Interviewer: What surface does this 65-residue minibinder cover on its target, a DUF995 domain-containing protein from Roseovarius azorensis?

The target is MRADWNIFDPEEQLVQGNIHKPDFDIASGKEQGLSLKRIDAQEVARMYFGKTWRWEDGHAYFGNNGALTATAENNSVGEGKWYVTGKGELCIEARWSSANYDSVDNKRCWAHAGDNSARIWQTPTSDMRAWHVFEPGKNLINGNPYARRFTHLKRKSDG

The starting binder is MITPRIPFELNGRPYTLRKEEGDRYYLVHDGKEYRLTESEFERLLSYLFFNRKKMAEYIEEILRR

Designer: It covers strands bearing the target's W55, I92, W96, V104, N106, R108 and W110, and loops bearing D57, E73 and Y101. All structures and binding outcomes here are computed predictions, not measurements. Each design is compared with the reference, the best binder so far.

Interviewer: Take the replacement L48E, in the binder's first helix.

Designer: L48 only grazes the target's N74, yet the predicted loss is large. The model cannot place the binder reliably, which so faint a contact doesn't explain.

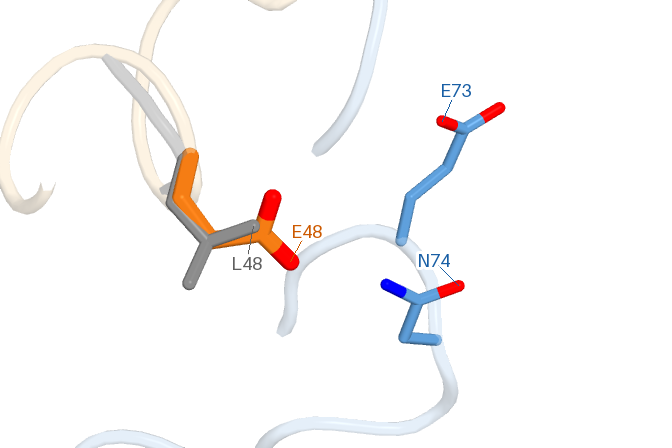
L48E is overlaid on the reference pose near target E73 and N74, with the old side chain gray, the new orange and target residues blue. These views use one predicted model apiece and draw its polar contacts as dashes; the discussion ignores those that don't recur across predictions.

Interviewer: What about L45Q/F50L, in the same helix?

Designer: L45 rests on target V104, and F50 against W55, I92, W96, R108 and W110. The design is far less likely to bind, by the model, and its pose is uncertain. Both replacements remove nonpolar surface, so either could be responsible.

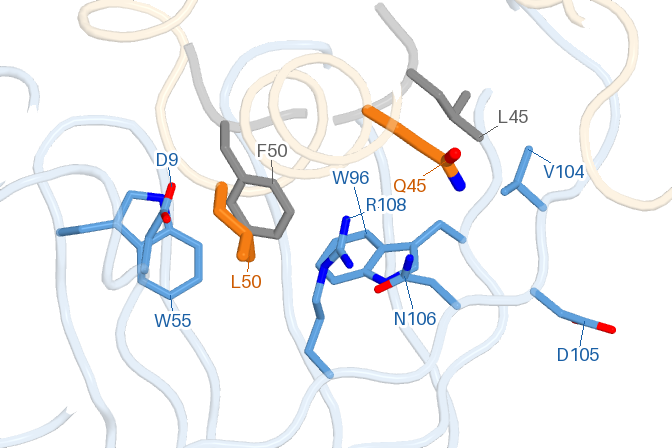
L45Q/F50L is shown with target W55, W96, V104 and R108.

Interviewer: And P4I, in the binder's first strand?

Designer: P4 brushes the target's S103. The replacement brings a predicted gain and joins the reference. I4 lies against target V104, probably extending the hydrophobic contact there, and isoleucine generally suits strands better than proline does.

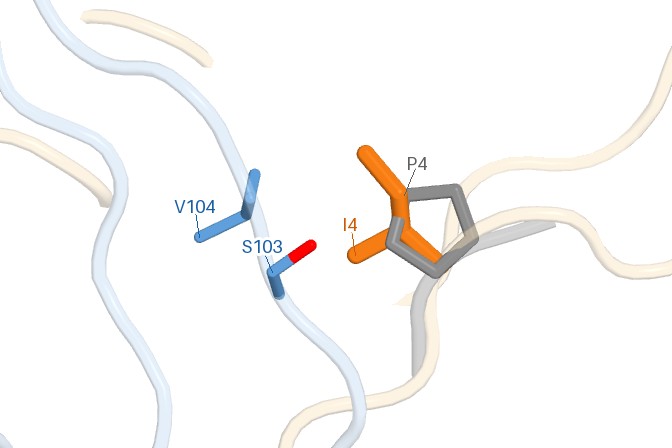
P4I appears beside target S103 and V104.

Interviewer: How does L48N fare?

Designer: Replacing the leucine that skims target N74 again gives a large predicted loss, with no dependable pose. Since both polar replacements fare badly, L48 may support the binder's own fold.

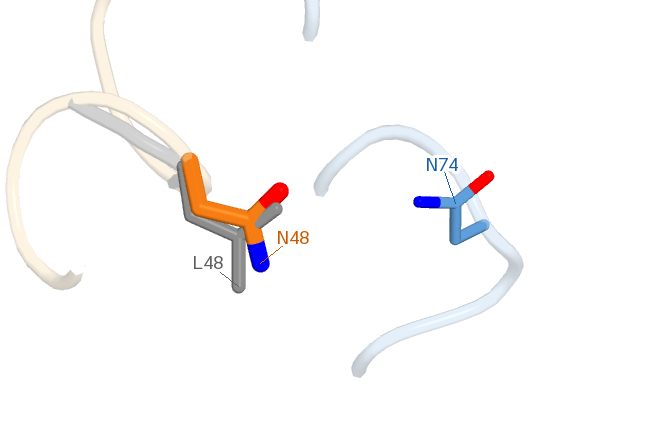
L48N is overlaid on the reference pose near target N74.

Interviewer: What happens next door, with F49I?

Designer: F49 nestles among target A72, S76, W96, Y101, V104 and N106, while its backbone hydrogen-bonds to W55. The model makes this design much less likely to bind. Isoleucine keeps the backbone bond but packs only against W96 and N106, apparently underfilling the site, although binder R52 adds a salt bridge to target D57.

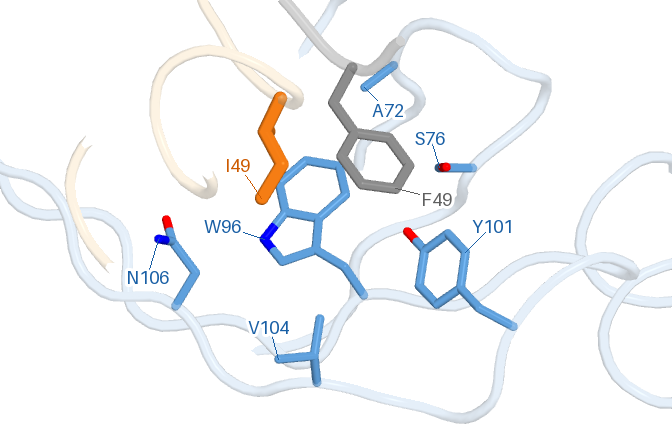
F49I is shown among target A72, W96, Y101 and N106.

Interviewer: And I6V, back in the first strand?

Designer: I6 touches target Y101 and V104. Predicted binding is about unchanged, so the reference stays. Valine keeps only Y101, while binder P7 now meets target N100, perhaps compensating.

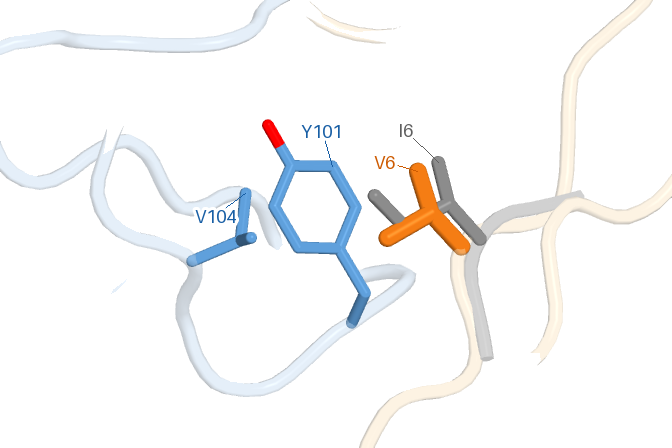
I6V appears with target Y101 and V104.

Interviewer: What does F49Y do?

Designer: It adds a hydroxyl to the ring lying between target A72, W96 and Y101. A large predicted loss follows. Tyrosine hydrogen-bonds to Y101 but no longer packs against it or N106, suggesting that the hydroxyl disturbs the fit.

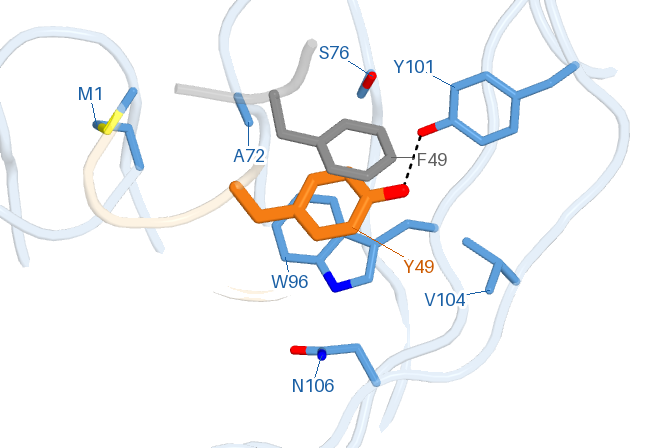
F49Y is shown among target S76, W96, Y101 and N106.

Interviewer: And F49M?

Designer: With methionine in the ring's place against target W96 and its neighbors, binding is far less likely, by the model. The backbone bond survives, but packing shrinks to A72 and W96. A flexible chain probably cannot match the ring's broad face.

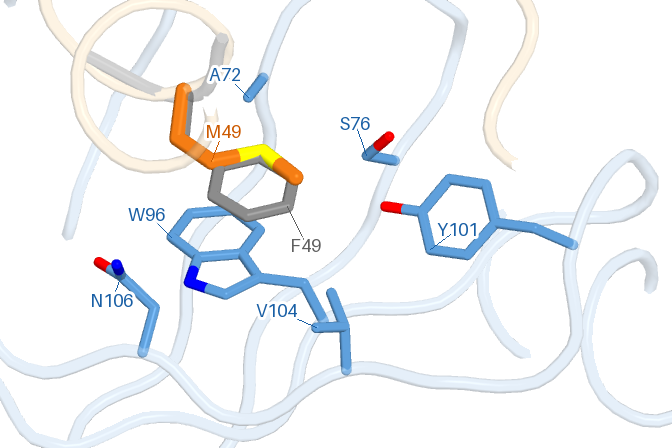
F49M appears with target A72, W96 and V104.

Interviewer: What about L45I/F50M?

Designer: L45 covers target V104, and F50 the patch around W55, W96 and W110. The pair gives a large predicted loss and no settled pose. Staying hydrophobic is evidently not enough, though the two effects can't be separated.

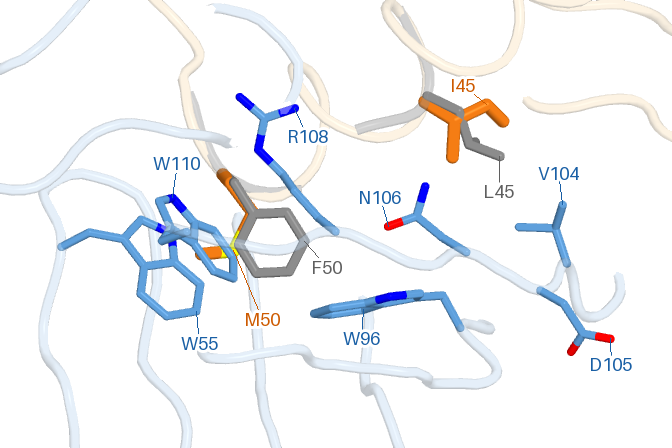
L45I/F50M is overlaid on the reference pose near target W55, W96, V104 and W110.

Interviewer: How about N51S/R52Q?

Designer: N51, in a binder loop, grazes target D57. R52, in the second helix, lies against target D57 and E73, with a backbone hydrogen bond to the former and a salt bridge to the latter. This design is less likely to bind, by the model. S51 has no lasting contact and Q52 merely rests on D57. The missing charge pair is a plausible cause, but serine may contribute.

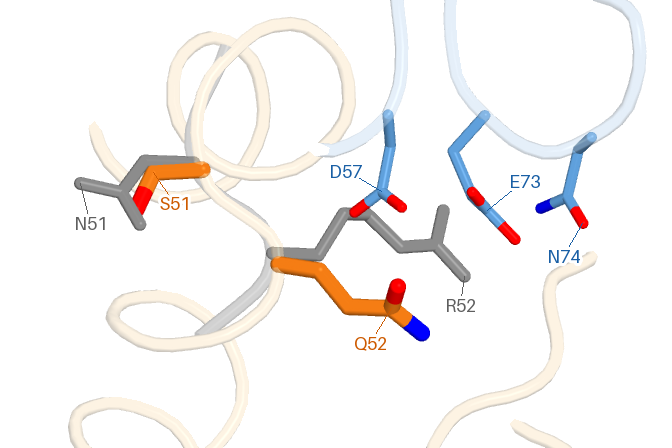
N51S/R52Q is shown with target D57, E73 and N74.

Interviewer: And L45M/N51S?

Designer: The old residues sit on target V104 and just reach D57, respectively. Here the predicted loss is large. M45 still meets V104, S51 has no steady partner, and binder F49 loses target Y101. That disturbance may matter, but I can't assign it to either replacement.

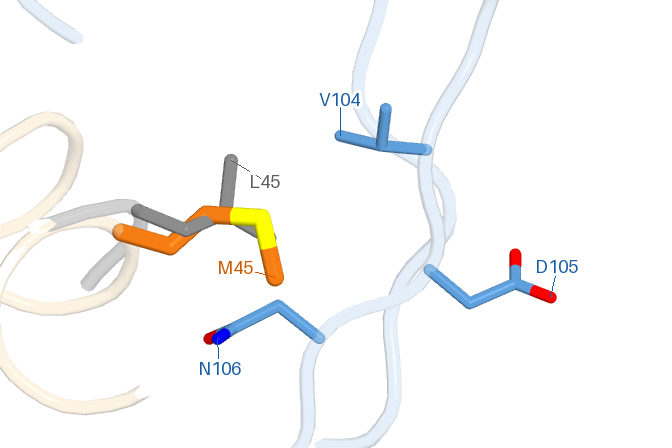
L45M appears beside target V104, D105 and N106.

Interviewer: What comes of F49Q?

Designer: It removes the ring that spans target A72, W96 and V104, leaving the design much less likely to bind, by the model. No reliable pose emerges, presumably because a polar amide suits this largely nonpolar site poorly.

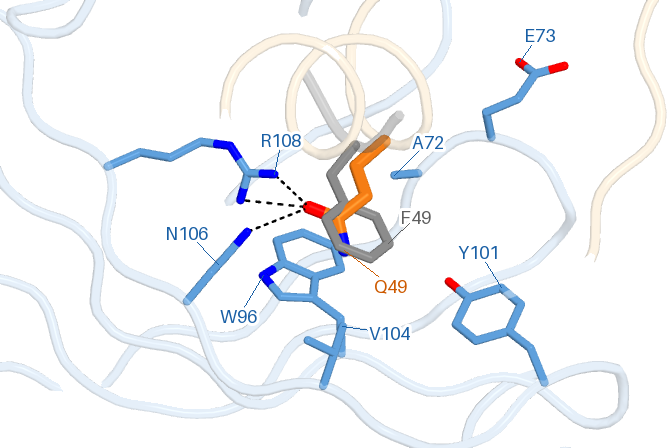
F49Q is shown among target A72, W96, Y101 and V104.

Interviewer: And R43E/F50Y, both in the first helix?

Designer: R43 has no steady target partner, while F50 sits in the target's tryptophan-rich patch. The predicted gain is large, and both replacements join P4I in the reference. E43 forms a salt bridge with target R108 and a hydrogen bond with S126. Y50 keeps the old ring's contacts, and binder K53 gains a salt bridge to target E56. Swapping positive for negative charge near R108 plausibly helps, though this design doesn't isolate that.

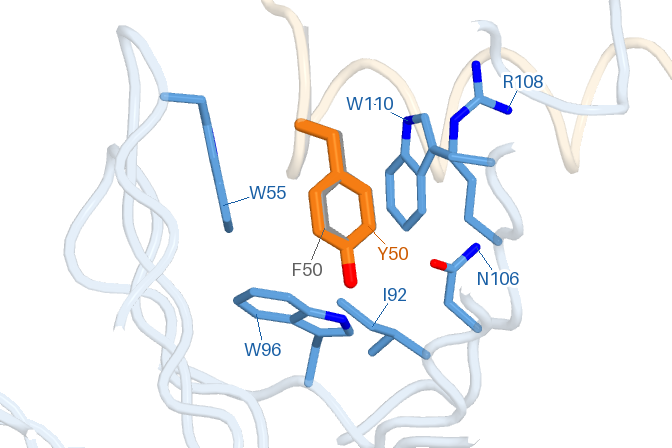
F50Y appears with target W55, I92, W96, R108 and W110.

Interviewer: What about L45V?

Designer: L45 still leans on target V104. By the model, the design is about as likely to bind, so leucine stays. Valine touches V104 and N106, while binder F49 loses N106 and K53 loses its salt bridge. These shifts may offset one another.

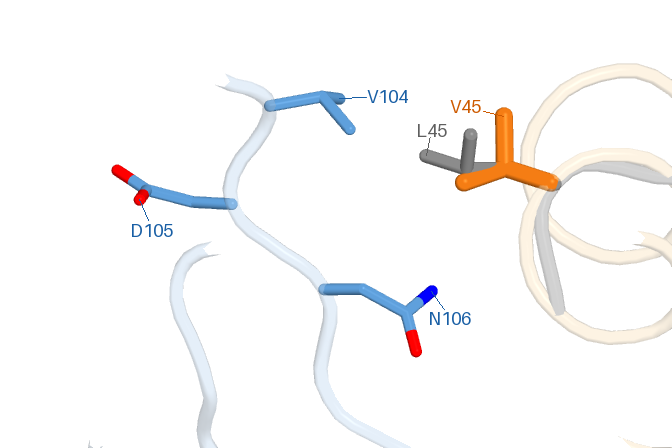
L45V is shown beside target V104, D105 and N106.

Interviewer: How does I6F/R52Y fare?

Designer: I6 contacts target Y101 and V104, and R52 rests on target D57 and pairs with E73. The result is a large predicted loss, without a trustworthy pose. Crowding at position 6 or lost charge at 52 could each explain it.

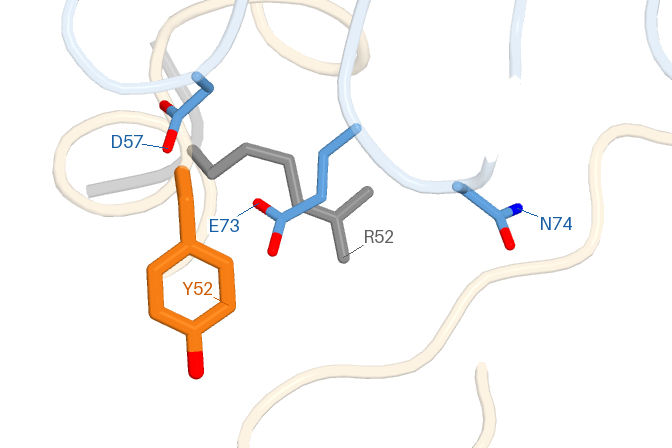
R52Y is overlaid on the reference pose near target D57, E73 and N74.

Interviewer: And I6S?

Designer: Trading the isoleucine on target Y101 and V104 for serine makes binding far less likely, by the model. The binder's placement becomes uncertain. Given that valine is tolerated, this position seems to need some nonpolar bulk.

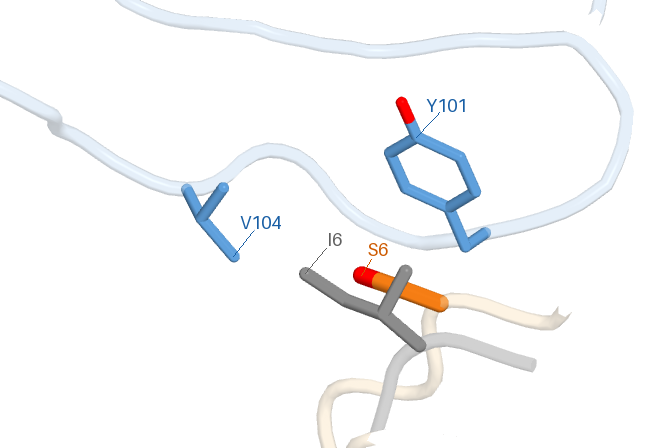
I6S appears with target Y101 and V104.

Interviewer: What does Y50R do?

Designer: Y50 lies against target W55, I92, W96, R108 and W110. Arginine brings a large predicted loss and no convincing pose. A positive charge is probably unwelcome among hydrophobic residues and beside R108.

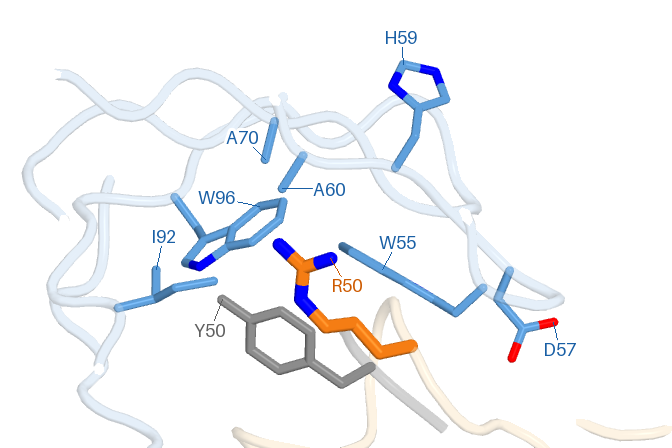
Y50R is overlaid on the reference pose near target W55, I92 and W96.

Interviewer: And Y50F/N51D?

Designer: Y50 occupies that same patch, and N51 now has no steady target contact. Predicted binding holds level, and the reference is kept. F50 makes the same contacts as tyrosine, and D51 finds no partner. The hydroxyl thus looks dispensable, pointing to E43 for the earlier gain, although N51D clouds the comparison.

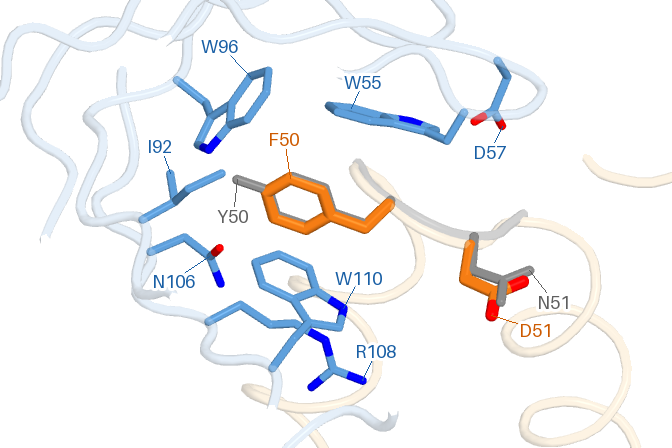
Y50F/N51D is shown with target W55, D57, W96 and W110.

Interviewer: What about F49D?

Designer: It replaces the ring set among target A72, W96, Y101 and V104. The model rates the design far less likely to bind and cannot settle on a pose. Aspartate would probably leave a gap and bury a charge.

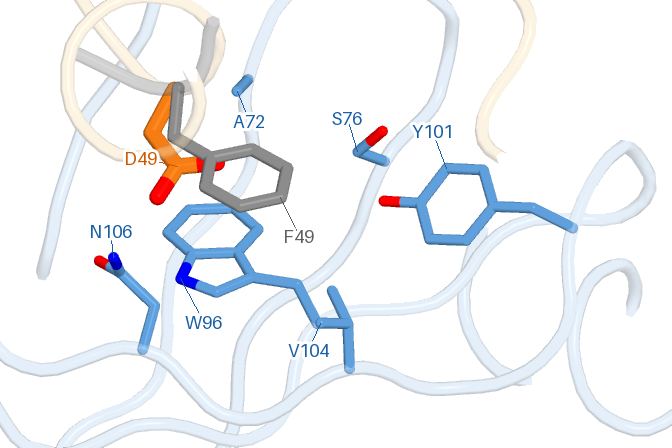
F49D is overlaid on the reference pose near target A72, W96, Y101 and V104.

Interviewer: Which design is best overall?

Designer: P4I/R43E/F50Y, which has a confidently modeled interface and a large predicted gain over the start.

Its sequence is MITIRIPFELNGRPYTLRKEEGDRYYLVHDGKEYRLTESEFEELLSYLFYNRKKMAEYIEEILRR

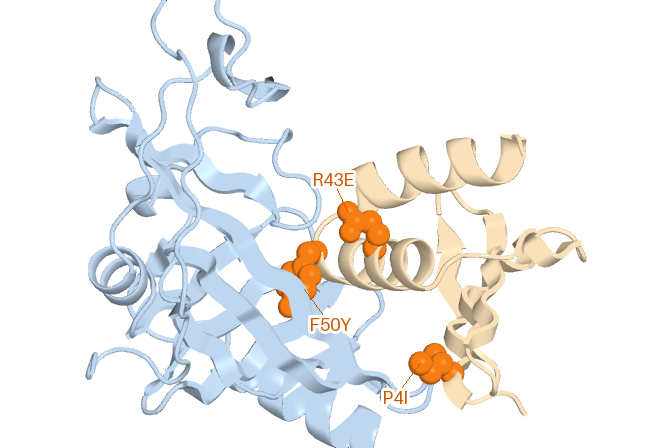
The final complex shows the target in pale blue and the binder in pale orange, with the P4I/R43E/F50Y side chains as orange spheres.

Interviewer: So what does this target want from a binder?

Designer: The predictions favor two adjacent aromatic rings over the target's W55 and W96. Binder position 49 wants phenylalanine, with even tyrosine a poor substitute, while 50 accepts either ring. Hydrophobic side chains cover target V104 and Y101: isoleucine at 4, isoleucine or valine at 6, and leucine or valine at 45.

Around that core, the predictions favor complementary polar partners, with binder E43 facing target R108, S46 facing N106, R52 facing E73 and, less certainly, K53 facing E56. They argue against polar replacements at 6, 48 and 49, and every design lacking the ring at 50 or the arginine at 52 shows a predicted loss. Keep binder L48 too, however little of the target it touches.